The target is a bacterial multiubiquitin domain-containing protein: MAKDEYIIAVNATEYTLENETVTYEQVVKLAYPDAEIGGNNTFAVTFEHAKEPKQGTLAEGGSVQVKKRNTEFDVVPANRA

The starting antibody Fv, with VH and VL each numbered sequentially: VH: QVQLQQSGADLVRPGASVKLSCTASGFTFTSILIHWVKQRPEQGLEWIGRIFLDSDITKYAPKFQDKATLTADTSSNTAYLQLSSLTSEDTAVYYCGRLAINGSWGQGTTLTVSS VL: DIVMTQSQKLMSTSVGDRVSITCKASQIVVLNVAWYQQKPGQSPKPLIYLASYRQTGVPDRFTGSGSGTDFTLTINNVQSDDLADYFCLQYLSKPNTFGAGTKLELK

In silico complex, binder last:
């Protein structure tokens, strides 16, 4: 069975995924492969050109359905200074 | 690997417009993110903007918003950088490329704006 | 705009040396720094992404380090082929911005 390909951008870099549902943890790990998620290691995740909702903020524990093309995420650590 | 072939050197007069091209080849990937970068010897490298190759979804550096227009032709796997109202400040080498993790840059196009 | 400062514009070295090229961001960019090598007449060649990850095919004598605002590209056992210009790039905030470059030359 042929697998679907979903091509997204995360912080100016493209990635190919096999699943249209993308979780907060998955996106953070794409952006920062060695990230430890939890505790003080929180991330601000915003997205646009997704399926539904088309844009917004992705919270810890949440997920987003991406389009096959053009969905973009910006991932920034959100730790208090 | 995706290879990026850019259009040849161009010599144009001030006030004109030019359209530079960047064609992706090697494999049948149609959805890659193409960035455009300007390089001048004394001013270094400047990010112009980027476009998804299979759509007209773009982002621009504010400095280039009124100078540059990014477009793409999905059928030919080609991205375009159009520069308008050319001045001598537009004389540069222009690169298309994939930034960071998938790094791949075209060979560059030299644009000379001279009267 | 985030300014990427490479305070060393020119560095002289000898084959076999260890050199470190620095790049400082005007704001925190976390790990979103890439390094590029450029030789005369050529397009930039990607070396490092995410501050420390080598691109495929890049020799392990090239190492990247740093986080936040202070980043370093270290070249161990410098080879004559390593003589080039080196640029950092931040890609956390748009517009993405490059350092002005550091030229590495022989003594």
């Amino acid at each position: 069975m042929a697998k679907d390909e979903y091509i997204i951008a995360v912080n100016a870099t493209e990635y190919t995924l096999e699943n249209e549902t993308v979780t907060y943890e998955q996106v953070v790990k794409l952006a920062y492969p060695d990230a430890e998620i939890g505790g003080n290691n929180t991330f601000a995740v915003t997205f646009e050109h997704a399926k539904e909702p088309k844009q917004g903020t992705l919270a810890e524990g949440g997920s987003v359905q991406v389009k096959k093309r053009n969905t973009e995420f910006d991932v920034v650590p959100a730790n208090r200074a | 690997q995706v290879q990026l072939q850019q259009s040849g050197a161009d010599l144009v007069r001030p006030g004109a417009s030019v359209k530079l091209s960047c064609t992706a080849s090697g494999f049948t990937f149609t959805s890659i993110l193409i960035h455009w970068v300007k390089q001048r010897p004394e001013q270094g490298l400047e990010w112009i903007g980027r476009i998804f190759l299979d759509s007209d979804i773009t982002k621009y550096a504010p400095k280039f918003q009124d100078k540059a227009t990014l477009t793409a032709d999905t059928s030919s796997n080609t991205a375009y950088l159009q520069l308008s109202s050319l001045t001598s400040e537009d004389t540069a080498v222009y690169y298309c490329g994939r930034l960071a993790i998938n790094g791949s840059w075209g060979q560059g196009t030299t644009l000379t704006v001279s009267s | 705009d985030i300014v990427m400062t490479q305070s060393q514009k020119l560095m002289s070295t000898s084959v076999g040396d260890r050199v470190s090229i620095t790049c400082k961001a005007s704001q925190i960019v976390v790990l979103n720094v890439a390094w590029y090598q450029q030789k005369p007449g050529q397009s930039p060649k990607p070396l490092i992404y995410l501050a420390s990850y080598r691109q495929t095919g890049v020799p392990d004598r090239f190492t990247g380090s740093g986080s936040g605002t202070d980043f370093t590209l270290t070249i161990n056992n410098v080879q004559s082929d390593d003589l080039a210009d080196y640029f950092c790039l931040q890609y956390l905030s748009k517009p993405n911005t490059f350092g002005a470059g550091t030229k590495l030359e022989l003594k």

Everything we say here about structures and binding comes from computed predictions, not from measurements.

## VH 52 and VL 32

We begin with VH Phe52Arg in CDR-H2 and VL Asn32Phe in CDR-L1. The starting design has no reliable placement on the target, so we cannot say what either old residue touches. The mutant comes out behind in the prediction. Its placement is uncertain too, leaving no contacts to explain the result.

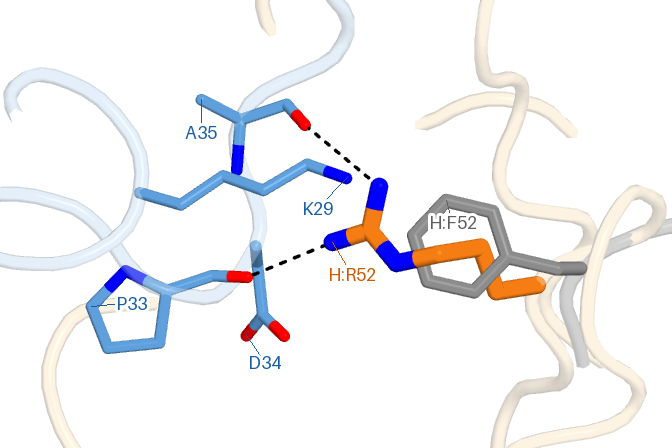
VH Phe52Arg near the target's Lys29, Pro33, Asp34 and Ala35, with the old binder laid onto the new pose, the old side chain gray, the new one orange and target residues blue. These views use one predicted model apiece and draw its polar contacts as dashes; the description keeps to bonds found in a majority of the models.

## VH 98 and VL 50

Next come VH Arg98Tyr in CDR-H3 and VL Leu50Gln in CDR-L2, again with no known partners for the old residues. Predicted binding is reduced. One swap removes a charge and the other makes a greasy side chain polar, but without a trustworthy pose we cannot tell which matters.

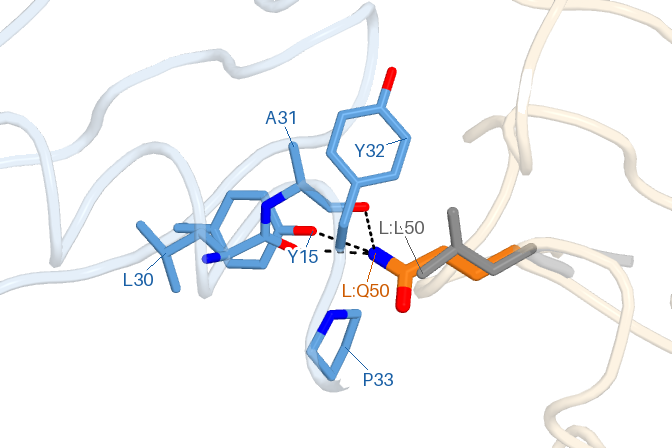
VL Leu50Gln with the target's Tyr15 and Leu30 through Pro33.

## VH 101

VH Ile101Trp puts a large aromatic ring into CDR-H3, where the isoleucine has no dependable contacts. Predicted binding is essentially unchanged. The extra bulk does not settle the antibody onto a site, and the starting design remains the incumbent.

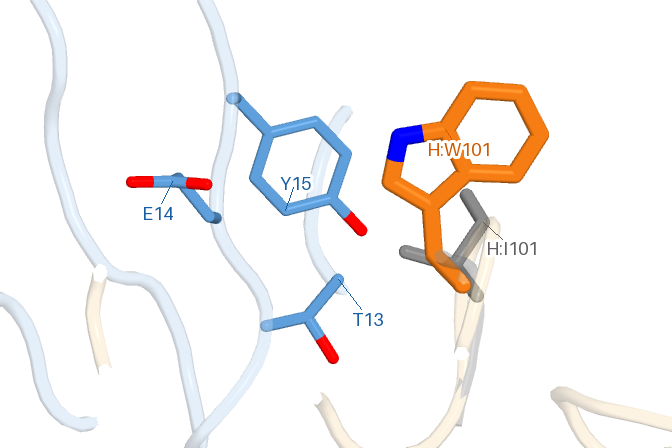
VH Ile101Trp with the target's Thr13, Glu14 and Tyr15.

## VH 52 and 57

Now take VH Phe52Trp and VH Ile57Asn, both in CDR-H2 and both replacing residues whose partners are unknown. This pair is predicted to strengthen binding, and the mutant becomes the incumbent.

We now have a credible pose. VH Trp52 lies against the target's Ile7, Ile8 and Ala9 strand and its Arg69, Asn70 and Glu72, and hydrogen-bonds to Glu72. VH Asn57 rests against the target's His49 and hydrogen-bonds to the backbone of Asn70. Tryptophan offers a broad face plus a ring NH that phenylalanine lacks, which plausibly suits this partly greasy, partly polar patch. Still, the swaps arrive together, so we cannot divide the credit here.

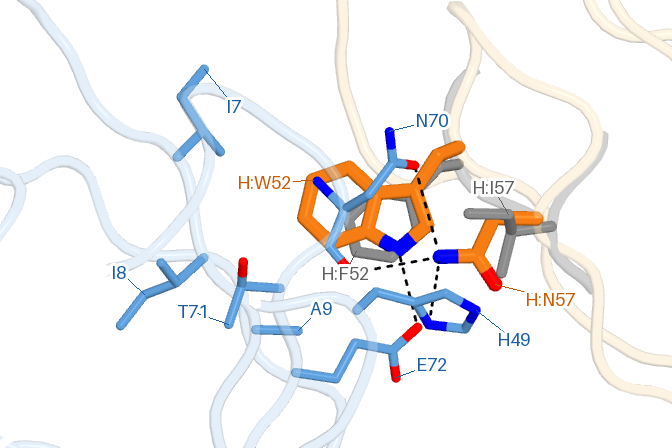
VH Phe52Trp and VH Ile57Asn with the target's Ile7 through Ala9, His49, Asn70 and Glu72.

## VH 101 and VL 92

In the incumbent, VH Ile101 touches the target's Thr13 and Tyr15, while VL Leu92, in CDR-L3, touches its Val76. The swaps are VH Ile101Leu and VL Leu92Ser. The prediction puts this mutant behind.

The new leucine keeps the same partners, and the serine trades the Val76 contact for a hydrogen bond to the target's Tyr32. Elsewhere, VH Leu33, VH Trp52 and VL Asn32 pick up packing against the target's Ala12, Glu14 and Tyr32, respectively. Lost hydrophobic contact at Val76 may outweigh these additions, though the altered shape at VH 101 could also contribute.

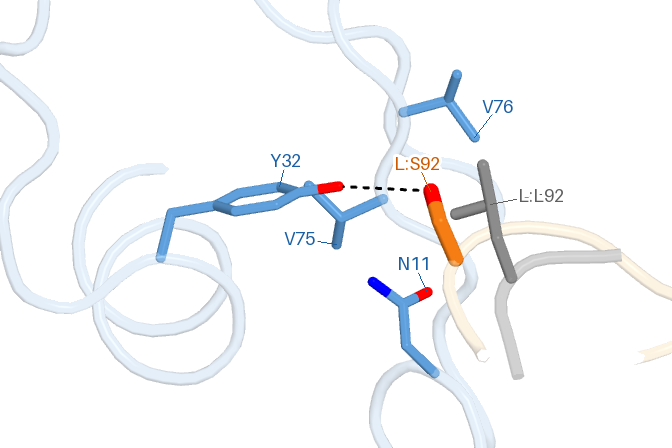
VL Leu92Ser with the target's Asn11, Tyr32, Val75 and Val76.

## VH 52 and 55

Here we have VH Trp52Lys and VH Ser55His. The tryptophan covers the patch from the target's Ile7 to its Glu72, and the serine hydrogen-bonds to its Asn70. Together the swaps are predicted to weaken binding, and the pose becomes unreliable. Lysine could in principle pair with Glu72, but a flexible chain is probably a poor substitute for a broad ring. Histidine may also crowd the serine's spot.

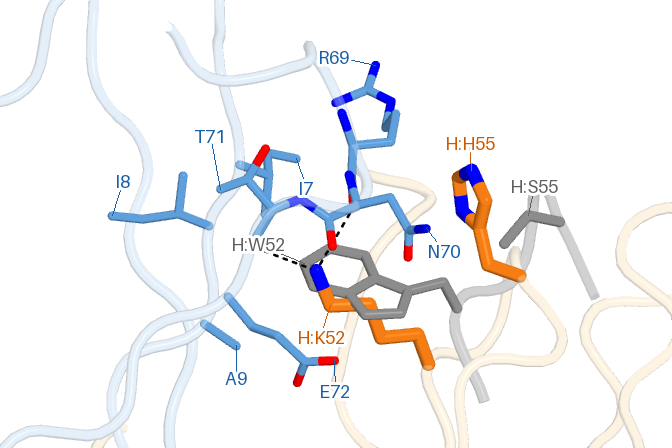
VH Trp52Lys and VH Ser55His with the target's Ile7 through Ala9 and Arg69 through Glu72.

## VH 50

VH Arg50Pro changes a CDR-H2 residue that forms a salt bridge with the target's Glu72. Predicted binding is reduced. Proline makes no lasting contact, and VH Ser55 loses its hydrogen bond to the target's Asn70, although VH Asn102 gains one to the backbone of Glu14. The lone swap shows that the position matters, probably through the charge pair, though proline may also distort the local backbone.

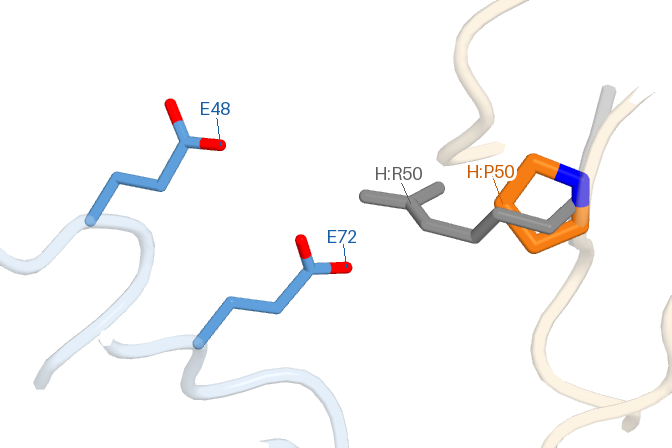
VH Arg50Pro with the target's Glu48 and Glu72.

## VH 55 and 57

VH Ser55Phe and VH Asn57Asp replace residues that hydrogen-bond to the target's Asn70, with the asparagine also touching His49. This mutant comes out far behind in the prediction, with no dependable pose. Phenylalanine is bulky and cannot hydrogen-bond like serine. Aspartate keeps asparagine's shape but loses its donor group and brings negative charge toward the target's Glu72. Either could be responsible.

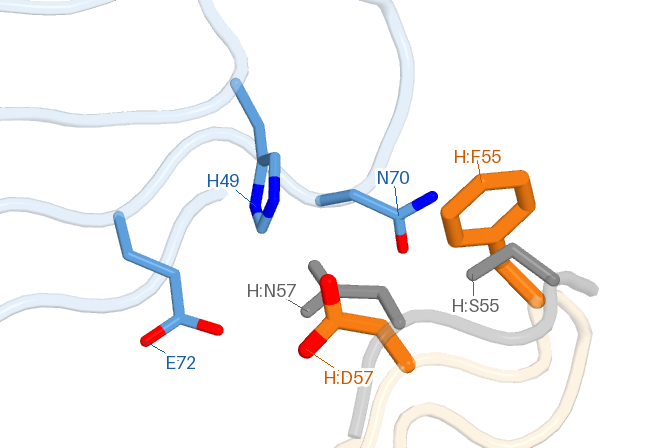
VH Ser55Phe and VH Asn57Asp with the target's His49, Asn70 and Glu72.

## VL 32 and 53

Over on the light chain, VL Asn32 hydrogen-bonds to the target's Tyr32. VL Tyr53, in CDR-L2, leans on the target's Pro33 and hydrogen-bonds to Asp34. The swaps VL Asn32Phe and VL Tyr53Asn are predicted to weaken binding greatly, and the placement is no longer clear. One removes a polar amide and the other a ring, so the likely cost is the light chain's hold on this target loop.

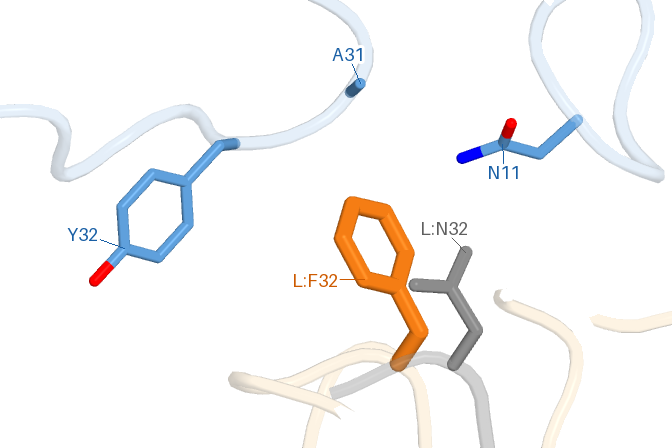
VL Asn32Phe with the target's Asn11, Ala31 and Tyr32.

## VH 54

VH Asp54Glu lengthens an acidic CDR-H2 side chain that sits against the target's Arg69. Predicted binding stays about the same, and the incumbent stands. Glutamate touches the same arginine, whose long, flexible side chain can presumably accommodate either acid.

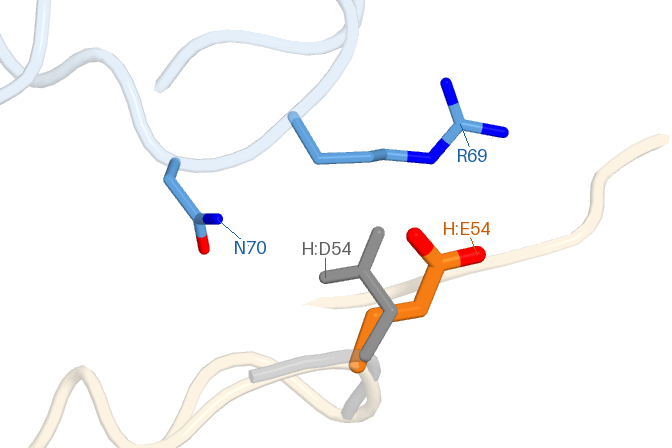
VH Asp54Glu with the target's Arg69 and Asn70.

## VH 31 and 55

Consider VH Ser31Asn with VH Ser55Gly. The first serine, in CDR-H1, touches the target's Arg69, and the second hydrogen-bonds to its Asn70. The mutant falls behind in the prediction.

Asparagine still touches Arg69, but glycine holds no steady contact. VH Asp54 takes up a hydrogen bond to the target's Asn70, while VH Trp52 loses its packing against Glu72. Removing the serine side chain may loosen CDR-H2, though we cannot rule out a cost at VH 31.

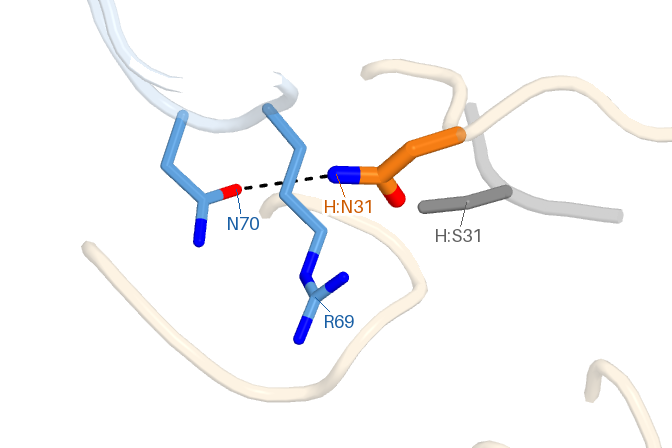
VH Ser31Asn with the target's Arg69 and Asn70.

## VH 52 and VL 50

VH Trp52Ile replaces the ring spanning the target's Ile7 to Glu72 patch, and VL Leu50Phe replaces a leucine lying against its Pro33. Predicted binding is sharply reduced, and no reliable pose remains. Both new residues are hydrophobic, so greasiness alone seems insufficient. Isoleucine lacks tryptophan's reach and hydrogen bond, and phenylalanine may fit poorly beside Pro33.

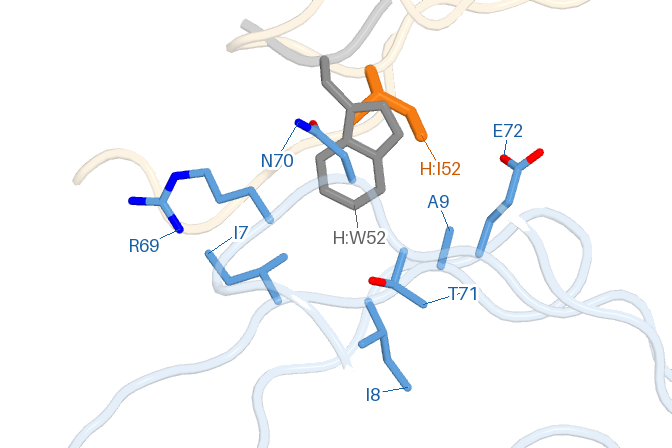
VH Trp52Ile with the target's Ile7 through Ala9 and Arg69 through Glu72.

## VH 31 and VL 53

Next are VH Ser31Asp, beside the target's Arg69, and VL Tyr53Met, at the tyrosine that engages its Pro33 and Asp34. The pair is predicted to weaken binding.

Aspartate touches Arg69 without forming a salt bridge, and methionine finds no stable partner. VH Thr30 gains a hydrogen bond to the target's Arg69, and VH Trp52 reaches its Glu14. Losing tyrosine's ring and hydroxyl is a plausible cause, consistent with the earlier asparagine there, although neither swap is tested alone.

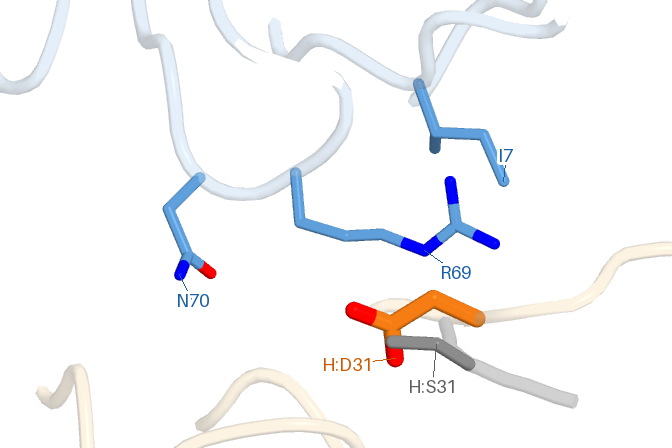
VH Ser31Asp with the target's Ile7, Arg69 and Asn70.

## VH 32

VH Ile32Pro changes a CDR-H1 residue that only grazes the target's Glu14. This mutant comes out far ahead in the prediction and becomes the incumbent.

Proline nestles against the target's Ile7 and Arg69, while VH Ser31 gives up its own contact with Arg69. Here a single swap earns the credit. Proline's compact ring restricts the backbone, and it may hold CDR-H1 in a shape that fits next to the patch VH Trp52 already covers.

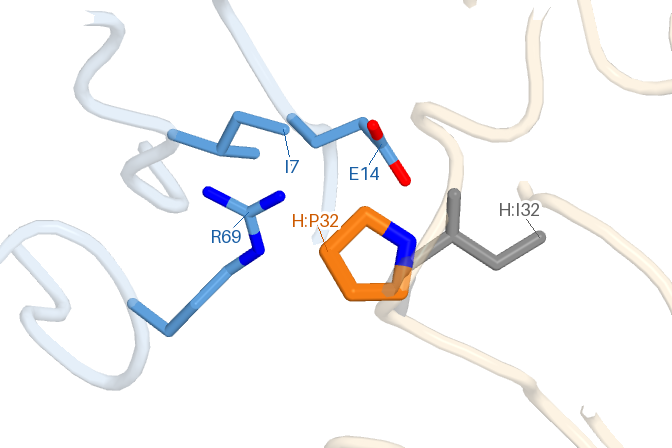
VH Ile32Pro with the target's Ile7, Glu14 and Arg69.

## VH 57

VH Asn57Ile restores the starting residue, replacing the amide that touches the target's His49 and hydrogen-bonds to its Asn70 backbone. Predicted binding is reduced.

Isoleucine touches both His49 and Asn70 but cannot make the hydrogen bond, and VL Leu31 loses contact with the target's Tyr32. This isolates a contribution from asparagine, probably as a neutral hydrogen-bond donor, a role aspartate could not fill either. The pose survives, which suggests that VH Asn57 is not its only support.

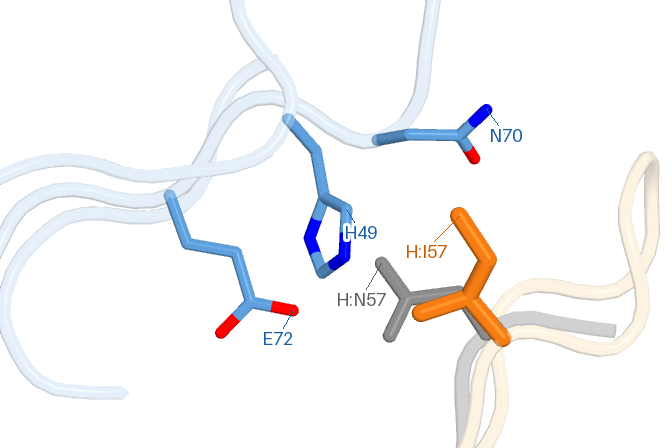
VH Asn57Ile with the target's His49, Asn70 and Glu72.

## VH 101 and VL 91

VH Ile101 lies against the target's Thr13 and Tyr15, and VL Tyr91, in CDR-L3, also meets Thr13. With VH Ile101Tyr and VL Tyr91Ser, the design comes out behind in the prediction.

The new tyrosine only brushes the target's Thr13, and the serine scarcely reaches its Asn11 and Ala12. VH His35 also loses a hydrogen bond to the Ala12 backbone. Growing one side chain while shrinking the other seems to spoil the fit along this stretch.

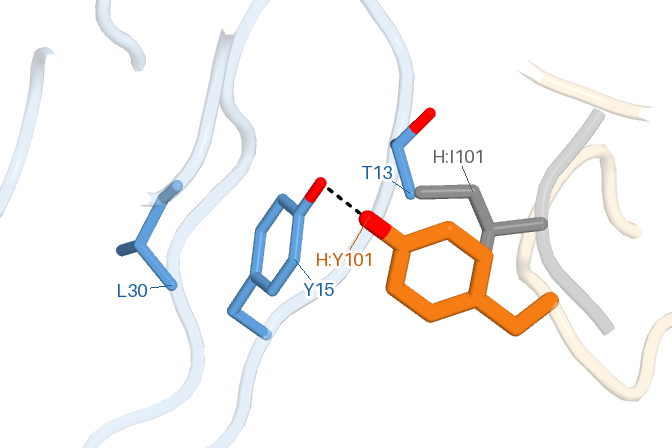
VH Ile101Tyr with the target's Thr13, Tyr15 and Leu30.

## VH 32 and 55

VH Pro32Leu replaces the ring touching the target's Ile7 and Arg69, and VH Ser55Asn replaces a hydrogen-bond partner of its Asn70. The prediction is for much weaker binding.

Leucine merely skims the target's Glu14, just as isoleucine did. VH Asn55 keeps the bond to Asn70, but VH Asn57 loses its bond to that residue's backbone, and VH Phe29 now touches the target's Ile7. Given the earlier single swap at VH 32, losing proline probably explains much of the drop, with the larger residue at VH 55 perhaps adding to it.

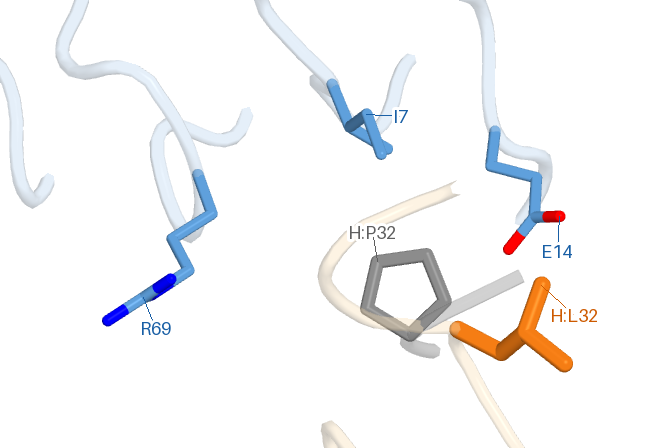
VH Pro32Leu with the target's Ile7, Glu14 and Arg69.

## VL 30 and 91

VL Val30, in CDR-L1, touches the target's Tyr32 and Pro77, while VL Tyr91 touches its Thr13. The swaps are VL Val30Trp and VL Tyr91His. Predicted binding is improved, and both are carried forward.

Tryptophan keeps valine's partners, presumably covering them more fully. Histidine exchanges the Thr13 contact for a hydrogen bond to the backbone of the target's Asn11, and VL Asn32 now both touches and hydrogen-bonds to Asn11. Histidine may offer a polar group with the reach that serine lacked, but we cannot separate its effect from the tryptophan's.

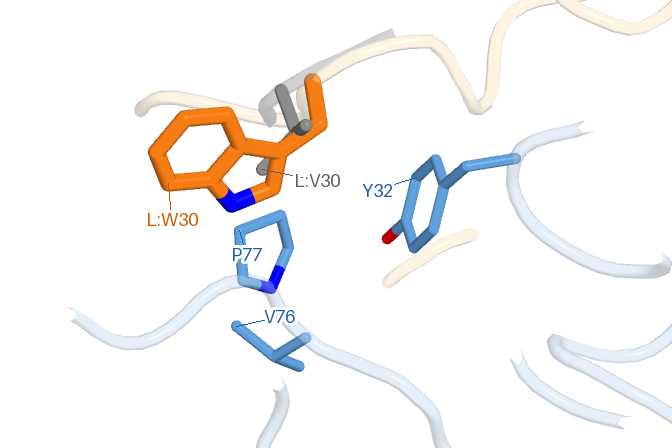
VL Val30Trp with the target's Tyr32, Val76 and Pro77.

## What the target wants

That mutant is the best design overall, far ahead of the start in predicted binding and with a confidently modelled interface. It carries VH Ile32Pro, VH Phe52Trp, VH Ile57Asn, VL Val30Trp and VL Tyr91His.

Its sequence is: VH: QVQLQQSGADLVRPGASVKLSCTASGFTFTSPLIHWVKQRPEQGLEWIGRIWLDSDNTKYAPKFQDKATLTADTSSNTAYLQLSSLTSEDTAVYYCGRLAINGSWGQGTTLTVSS VL: DIVMTQSQKLMSTSVGDRVSITCKASQIVWLNVAWYQQKPGQSPKPLIYLASYRQTGVPDRFTGSGSGTDFTLTINNVQSDDLADYFCLQHLSKPNTFGAGTKLELK

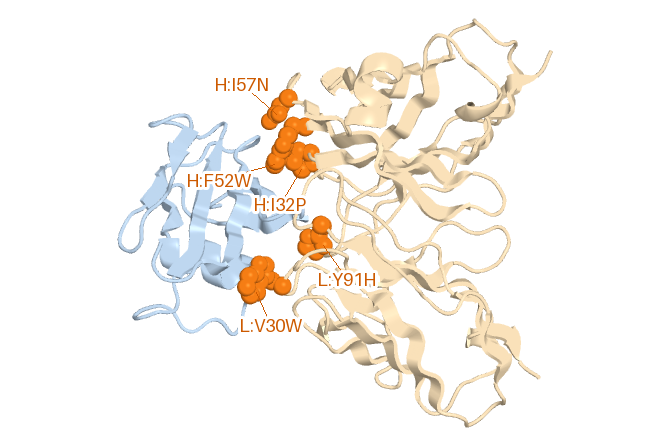
The whole final complex, with the target pale blue, the binder pale orange and side chains that differ from the start as orange spheres.

The predictions favor a binder centered on the target's Ile7 strand and its Arg69 to Glu72 stretch. That means a broad, hydrogen-bonding tryptophan at VH 52 and a rigid proline at VH 32, with a small serine at VH 55 and a neutral asparagine at VH 57 meeting the target's Asn70. Single swaps directly support the proline, the asparagine and VH Arg50, which pairs with the target's Glu72. In the final model, VH Lys59 and VH Arg98 also pair with the target's Glu48 and Glu14, and VH Asp54 with its Arg69, where glutamate appears tolerated.

The favored design also keeps VH Ile101 against the target's Thr13 and Tyr15. Its light chain sets VL Trp30 against the target's Tyr32 and Pro77, VL Leu50 and VL Tyr53 against Pro33, and polar VL Asn32 and VL His91 against Asn11, though the evidence for these comes from paired swaps.

The predictions argue against open-chain hydrophobic residues at VH 32, proline at VH 50 and losing the donor at VH 57. Less directly, they discourage giving up the rings at VH 52 and VL 53, resizing VH Ser55, or putting phenylalanine at VL 32.